# Nanobody mutations against a Leclercia DUF3828 domain-containing protein

Target, the DUF3828 domain-containing protein from Leclercia: MKKRLAISLALLPFFTWAQPAQSPQDFITLLYNDDGVNLEQLYSPAMRNILHENIRVTPHDKVPYLNFNPLCGCQDGEVKLQKVSGVSPDKRGRHETVLQVFYTLSDERERTLILKLVPDGMSWKIDDFVYPEMGSLKMKLQEVSASLVKQASRKSS

Starting nanobody, numbered sequentially along its chain: QVQLVESGGGLVQPGGSLRLSCAASGFSRRRPYMSWVRQAPGEGFEWVSSILNLGFRIDGDSAKGRFTTSRDDAKNTLYLQMSNLQPEDTGVYYCATSDNGNEDEDDMSWGQGTQVTVSS

The two are predicted to dock like this:
């Protein structure tokens, strides 16, 4: 007597919360398998603003904080994706945007980081990189930027 | 040791265009952070634009809407496409990189600069 499928895909325009056609695992796989990957159009608006502010406040004769490959938290090395593990949508179709990425460098030791993704039409944007030791790149960039602004204010005394 | 050589400067009329190149050699890192910085006669340095390790161009106020920074990773060459140039864009344009090749990771390494002159 009870109907399990009372809501059809035909209501998609009304709800507007449909999952992107590309899976988050496929998105991450393409990032890691593209040796020439360019993240410029793949950062979320929030992440773009944080990056822009950090570079703007960094003295032009000093190396900025994000001076490494964010897909590994490393300076060099061929990054090889091993596995993407993430939280699956719950039974109500809710989707987690947090995925754990396992990769190796040339030493073949397993490493991990967390990617936080947000939907963007039929695909995804990168909202944060979370490293085991450093933590959130987004938060660290905000901390560094705040410190640089504070230092500049003191010099202008 | 890292060497940066800028080229493509010259004399151009107001409203004109130039493409600057920065050829890099001796990088110890893949796709280091790179930037363009300029100095007008008698002025301090002004940041023009930057590009991060895996892309992401960031423009300073003076470059917004008129200049486009790009990088050819295979050639280790940074470009600055400048359009609608005005007299206030006159100055020496420097390329800088985070791959400084020494023990002090805090400082950028600079090229020798290329002169851009915008005059009628």
């Amino acid at each position: 007597m009870k109907k399990r499928l009372a809501i059809s895909l035909a209501l998609l325009p009304f709800f507007t919360w449909a999952q992107p056609a590309q899976s988050p695992q496929d998105f991450i796989t393409l990032l890691y398998n593209d040796d020439g990957v360019n993240l410029e159009q793949l950062y979320s608006p929030a992440m773009r603003n944080i990056l822009h502010e950090n570079i703007r406040v960094t003295p032009h004769d000093k190396v900025p904080y994000l001076n490494f490959n964010p897909l590994c938290g490393c300076q060099d090395g061929e990054v090889k994706l091993q596995k993407v593990s993430g939280v699956s949508p719950d039974k109500r179709g809710r989707h987690e945007t947090v995925l754990q990425v396992f990769y190796t460098l040339s030493d073949e030791r397993e490493r991990t980081l967390i990617l936080k993704l947000v939907p963007d039409g039929m695909s995804w944007k990168i909202d944060d990189f979370v490293y085991p030791e450093m933590g959130s790149l987004k938060m660290k960039l905000q901390e560094v930027s705040a410190s640089l602004v504070k230092q500049a204010s003191r010099k202008s005394s | 040791q890292v060497q940066l050589v800028e080229s493509g400067g010259g004399l151009v009329q107001p409203g004109g265009s130039l493409r600057l190149s920065c050829a890099a050699s001796g990088f110890s890192r893949r796709r280091p952070y790179m930037s363009w910085v300029r100095q007008a006669p008698g002025e301090g340095f002004e940041w023009v634009s930057s590009i991060l390790n895996l892309g992401f161009r960031i423009d300073g106020d003076s470059a917004k809407g008129r200049f486009t920074t790009s990088r050819d990773d295979a050639k280790n060459t940074l470009y600055l496409q400048m359009s609608n140039l005005q007299p206030e864009d006159t100055g020496v344009y420097y390329c800088a990189t985070s791959d400084n090749g020494n023990e002090d990771e805090d400082d950028m390494s600079w090229g020798q600069g290329t002169q851009v002159t915008v005059s009628s």

The structures described here were modelled, and every effect on binding is a prediction drawn from them, not a measurement.

## 1. L54F and M108F

The first mutant combined L54F in CDR2 with M108F in CDR3 and was strongly disfavored by the calculation. In the starting nanobody, Leu54 lay against target Val37, Leu39, Asn69, Pro70 and Leu71, with a main-chain hydrogen bond to Leu39. Binder Met108 rested along the target loop from Asp61 to Val63. The mutant could not be placed reliably, so the effect of either aromatic ring remained unknown.

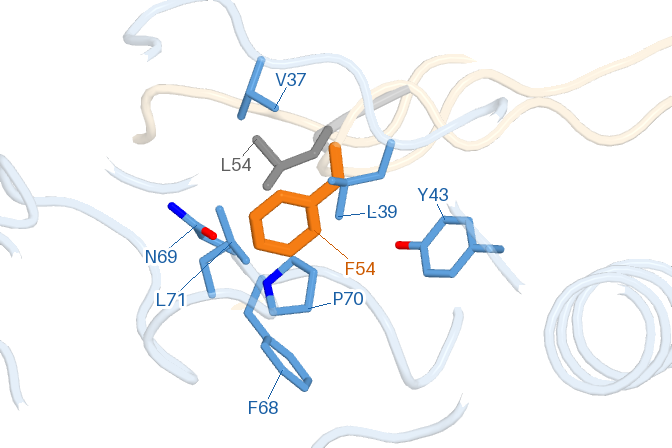
L54F overlaid on the parent pose near target Val37, Leu39, Asn69 and Pro70, with the old side chain gray, the new one orange and target residues blue. The close-ups each come from a single predicted structure, whose polar contacts are dashed; some don't hold up in repeat predictions, and the text doesn't count them.

## 2. D106M

D106M, in CDR3, was expected to enhance affinity, and this mutant became the parent sequence. Aspartate and methionine made the same main-chain hydrogen bond to target Val63, while binder Ser98 lost its hydrogen bond to target Asn67. These contacts did not explain the gain, although removing a charge beside a hydrophobic valine may have helped.

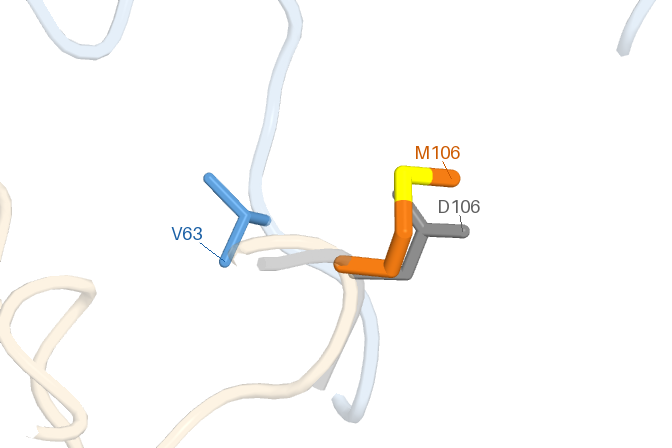
D106M beside target Val63.

## 3. L52S and D59L

Pairing L52S with D59L in CDR2 was expected to reduce affinity sharply. Binder Leu52 had covered Leu51 and Ile55 on a target helix, and binder Asp59 had formed a backbone-mediated hydrogen bond with target His52. No dependable complex emerged. A small, polar serine would plausibly leave that hydrophobic surface exposed, but D59L may also have contributed.

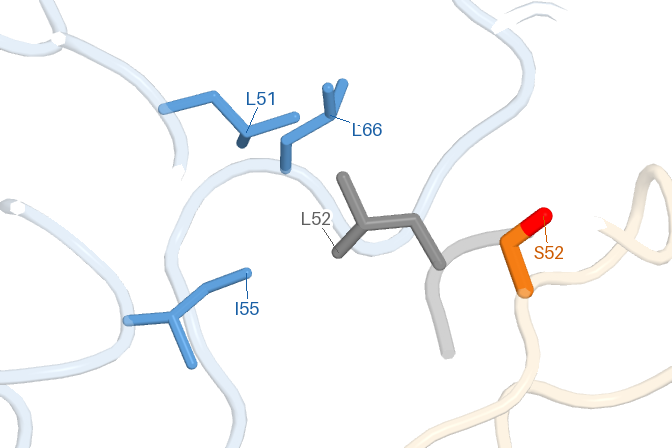
L52S with target Leu51, Ile55 and Leu66.

## 4. R29F and L54F

The calculation heavily disfavored R29F in CDR1 together with L54F. In the parent, binder Arg29 leaned on target Gln75, and binder Leu54 sat between the loops bearing target Leu39 and Asn69. Phenylalanine lacks arginine's capacity to hydrogen-bond with a glutamine, but the mutant's pose was too uncertain to blame either mutation.

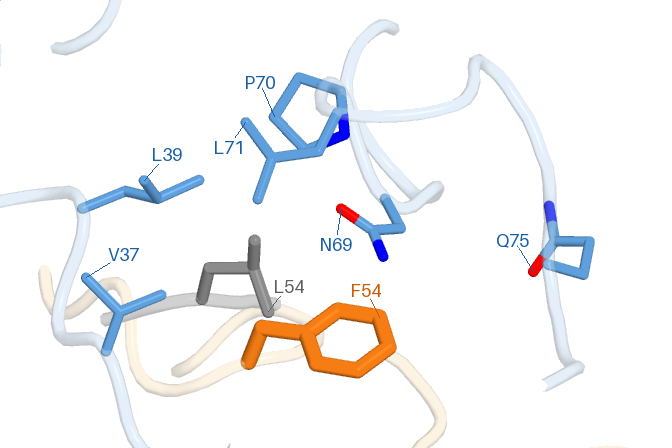
L54F with target Val37, Leu39, Asn69, Pro70 and Gln75.

## 5. L54S and R57N

A large reduction in affinity was predicted for the CDR2 mutations L54S and R57N. Binder Arg57 had held target Glu40 through a salt bridge and a backbone hydrogen bond, close to the hydrophobic contacts of binder Leu54. No binding mode was resolved. Asparagine cannot supply the charge, nor serine the nonpolar bulk, so either loss could have mattered.

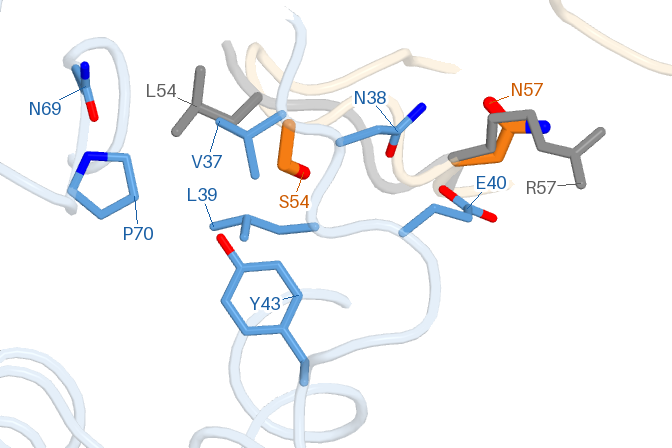
L54S and R57N overlaid on the parent pose near target Leu39, Glu40 and Asn69.

## 6. R57H and I58F

The mutant carrying R57H and I58F was also strongly disfavored by the calculation. Binder Arg57 had paired with target Glu40, while binder Ile58 had fitted against helical His52 and Ile55. The new complex was unreliable. Histidine is shorter than arginine and mostly neutral, and phenylalanine might have crowded the helix, but the two effects were not separated.

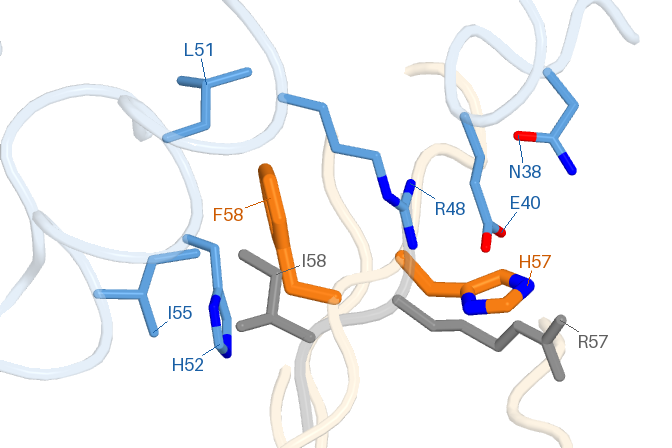
R57H and I58F with target Glu40, Arg48, His52 and Ile55.

## 7. Y33K and D107N

Y33K in CDR1 and D107N in CDR3 were together expected to reduce affinity greatly. The ring of binder Tyr33 had lain against target Ile55 and Pro64, and binder Asp107 had formed a salt bridge with target Lys62. No trustworthy pose was found, perhaps because the pair brought charge to a nonpolar patch and removed it from an ion pair.

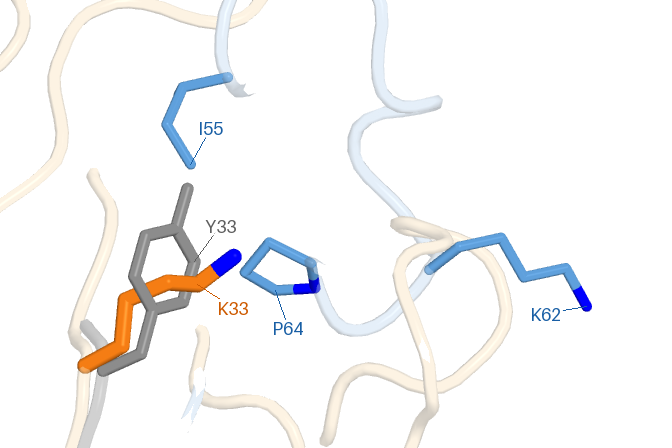
Y33K overlaid on the parent pose near target Ile55, Lys62 and Pro64.

## 8. F56G

On its own, F56G in CDR2 caused a steep fall in predicted affinity. Binder Phe56 had nestled among target Glu40, Tyr43, Arg48 and Leu51, with a backbone hydrogen bond to Glu40, whereas glycine only grazed Asn38 and Glu40. Binder Ile58 gained contact with target Leu51, but binder Arg57 lost its salt bridge to Glu40 and binder Asp59 its bond to His52. The ring therefore appeared both to fill this site and to steady the surrounding CDR2.

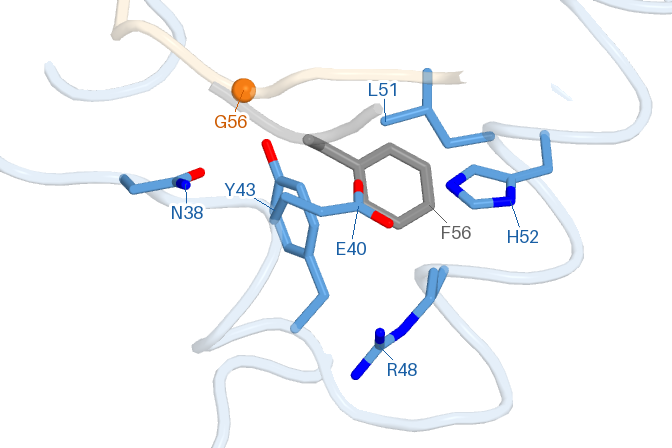
F56G with target Asn38, Glu40, Tyr43, Arg48 and Leu51.

## 9. R29Y and E105M

Combining R29Y with the CDR3 mutation E105M was disfavored by a wide margin in the calculation. Binder Arg29 had contacted target Gln75, and binder Glu105 had only brushed target Val63. The mutant had no settled pose, and these modest contacts did not account for so large an effect.

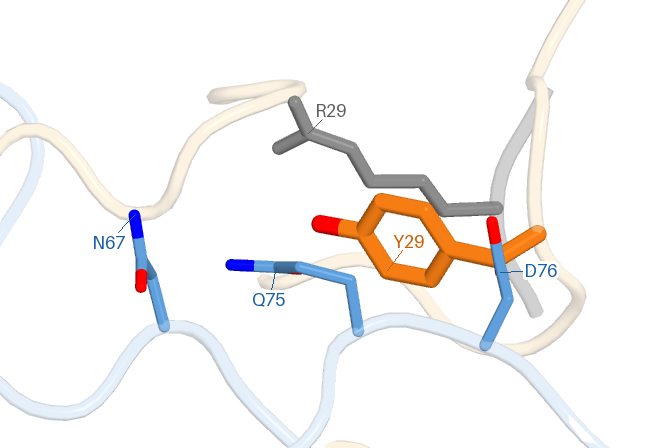
R29Y overlaid on the parent pose near target Asn67, Gln75 and Asp76.

## 10. N53R and L54F

The adjacent CDR2 mutations N53R and L54F were favored by the calculation and joined D106M in the parent sequence. Binder Asn53 had touched target Phe68 and Asn69; arginine lay along Asn67 and Phe68 and formed a salt bridge with Asp76. Binder Phe54 kept the main-chain bond to target Leu39 and contact with Leu39 and Asn69, but gave up Val37, Pro70 and Leu71. Binder Arg29 and Ser98 gained hydrogen bonds to target Gln75 and Asn67, respectively, while binder Phe56 and Arg57 lost their backbone bonds to Glu40.

The new ion pair was a plausible source of the gain, although neither mutation was tested alone. L54F had appeared in two disfavored mutants, so its effect evidently had to be judged with its partners.

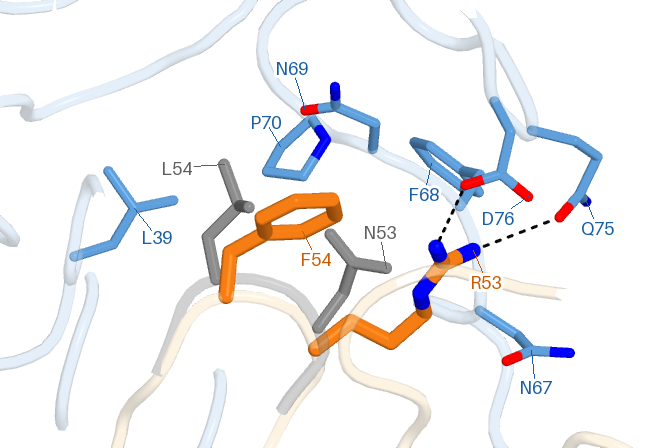
N53R and L54F with target Leu39, Asn67, Phe68, Asn69 and Asp76.

## 11. R31N and N100Y

R31N in CDR1 with N100Y in CDR3 was expected to reduce affinity severely. Binder Arg31 had hydrogen-bonded to the backbone of target Val37, and binder Asn100 had made only glancing contact with Val63. The mutant's position was uncertain. Asparagine may have been too short to replace arginine, or tyrosine too bulky for its loop.

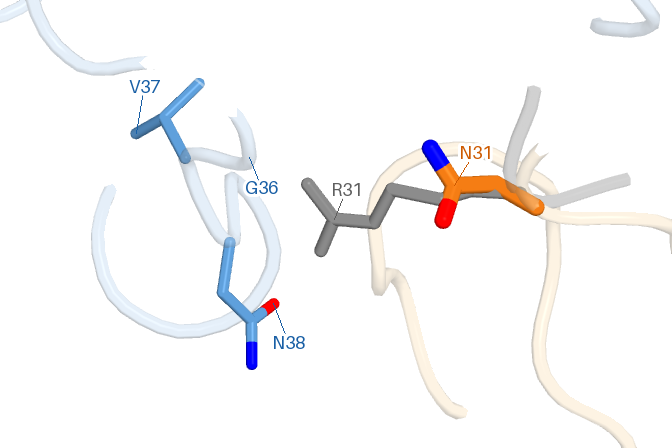
R31N with target Gly36, Val37 and Asn38.

## 12. F54Q

The single mutation F54Q was strongly disfavored by the calculation. Glutamine preserved the main-chain bond and contact with target Leu39, and hydrogen-bonded to Asn69, which the ring had simply touched. Target His60 exchanged binder Trp47 for the framework residues Val37 and Phe45. Binder Leu52 lost target Leu51, and binder Arg53 shifted from Asn67 to Asn69. The added hydrogen bond apparently could not compensate for losing a large nonpolar side chain.

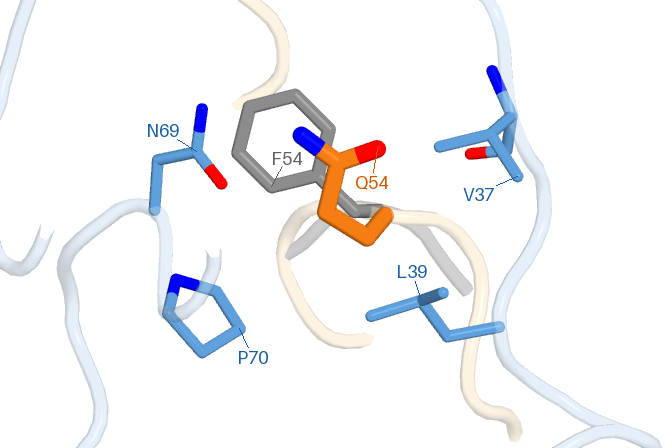
F54Q with target Val37, Leu39, Asn69 and Pro70.

## 13. S50T

Predicted affinity dropped sharply with S50T in CDR2. Binder Ser50 had only skimmed target Ile55, yet threonine yielded no reliable complex. The contacts offered little explanation, though the extra methyl group may have crowded neighbouring binder residues.

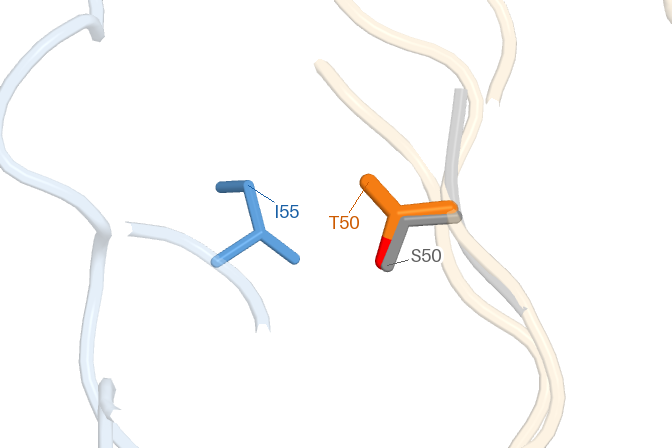
S50T overlaid on the parent pose near target Ile55.

## 14. M106S and M108G

The CDR3 pair M106S and M108G was expected to reduce affinity substantially. Binder Met106 and Met108 had formed main-chain bonds with target Val63 and Asp61, respectively, and Met108 had also covered Asp61, Lys62 and Val63. The mutant could not be positioned with confidence. Such bonds need no particular side chain, so lost bulk or a more flexible loop was a plausible cause.

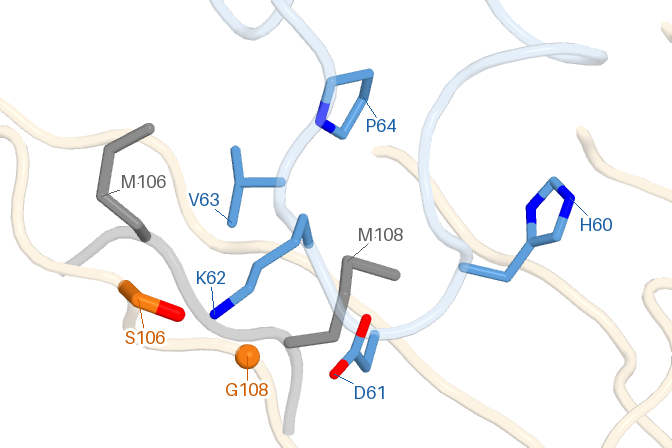
M106S and M108G overlaid on the parent pose near target Asp61, Lys62 and Val63.

## 15. R53E and N100R

R53E with N100R was heavily disfavored by the calculation. Binder Arg53 had paired with target Asp76, whereas binder Asn100 had scarcely reached Val63. No credible pose resulted. Glutamate would be expected to repel Asp76, although a contribution from N100R could not be excluded.

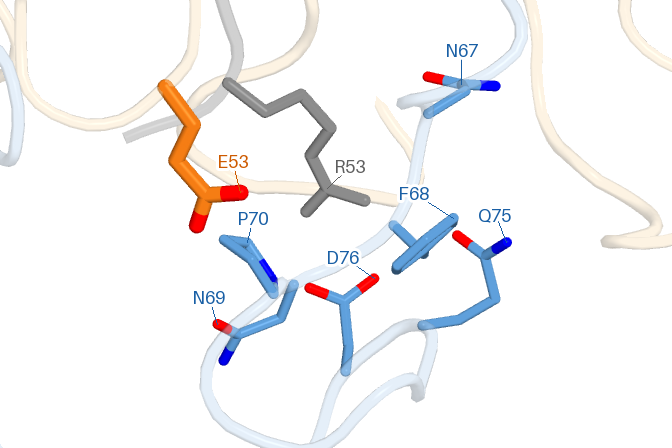
R53E overlaid on the parent pose near target Asn67, Phe68 and Asp76.

## 16. Y33R and R57T

For Y33R combined with R57T, the prediction was a large loss of affinity. Binder Tyr33 had covered target Ile55 and Pro64, and binder Arg57 had formed the salt bridge to Glu40. The mutant's binding mode was unresolved. As in earlier mutants, charge at position 33 and its removal at 57 both seemed unsuitable, but neither was isolated.

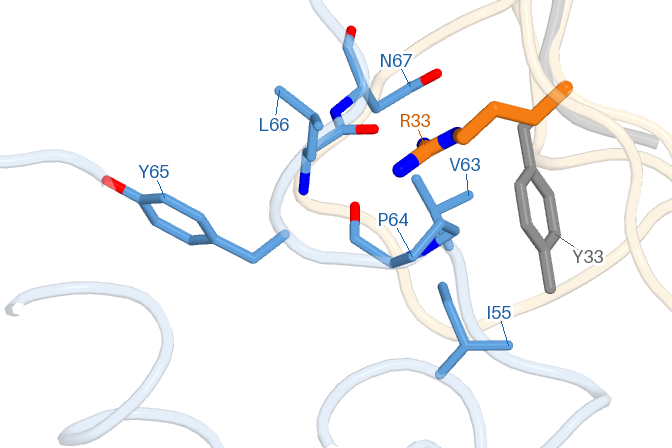
Y33R overlaid on the parent pose near target Ile55, Pro64 and Leu66.

## 17. F54V and D107I

The calculation strongly disfavored F54V together with D107I. Binder Phe54 had rested on target Leu39 and Asn69, and binder Asp107 had paired with Lys62. No dependable pose was obtained. Valine offers less surface than phenylalanine and isoleucine cannot form a salt bridge, so either could have been responsible.

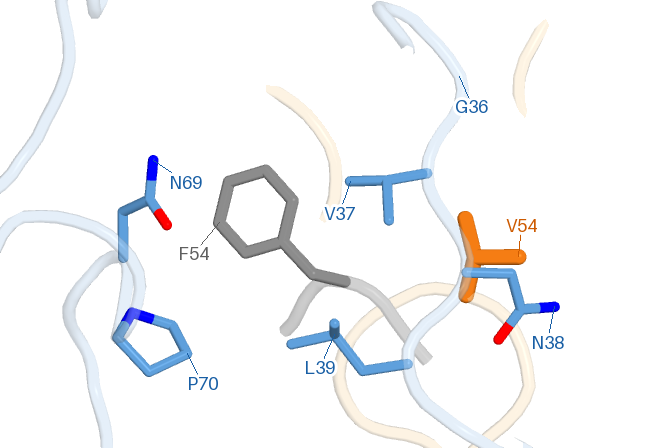
F54V overlaid on the parent pose near target Val37, Leu39 and Asn69.

## What the target wants from a binder

The best design carried N53R, L54F and D106M. Its interface was modelled with confidence, and its expected affinity was much higher than that of the starting nanobody.

Final sequence: QVQLVESGGGLVQPGGSLRLSCAASGFSRRRPYMSWVRQAPGEGFEWVSSILRFGFRIDGDSAKGRFTTSRDDAKNTLYLQMSNLQPEDTGVYYCATSDNGNEDEMDMSWGQGTQVTVSS

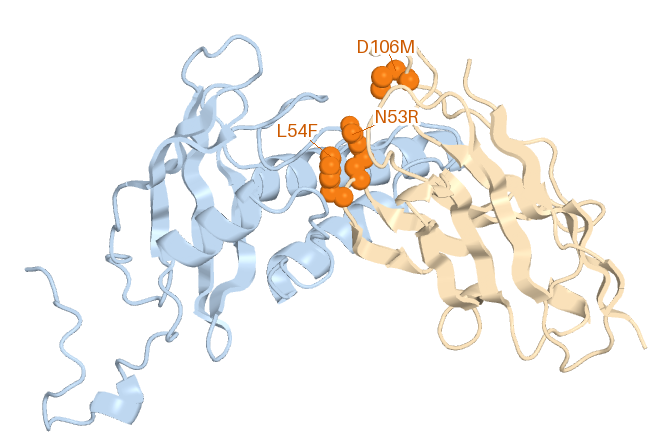
The whole final complex, with the target pale blue, the binder pale orange and side chains that differ from the start as orange spheres.

The predictions favored large hydrophobic side chains in CDR2, most clearly Phe56 against target Tyr43, Arg48 and Leu51, and phenylalanine or leucine at 54 beside target Leu39. Binder Tyr33, Trp47, Leu52 and Ile58 covered the helix around target Ile55. In CDR3, the favored design had methionines at 106 and 108, whose main chains bonded to target Val63 and Asp61.

Complementary charges accompanied this packing: binder Arg30, Arg53 and Arg57 met target Asp35, Asp76 and Glu40, respectively, and binder Asp107 met Lys62. Binder Arg29 and Arg31 added hydrogen bonds to the target loops.

Single mutants argued against glycine at 56, glutamine at 54 and even the small enlargement of Ser50 to threonine. Less certainly, because the evidence came from double mutants, the predictions disfavored breaking the salt bridges, placing positive charge at 33, or shrinking Leu52 and Met108.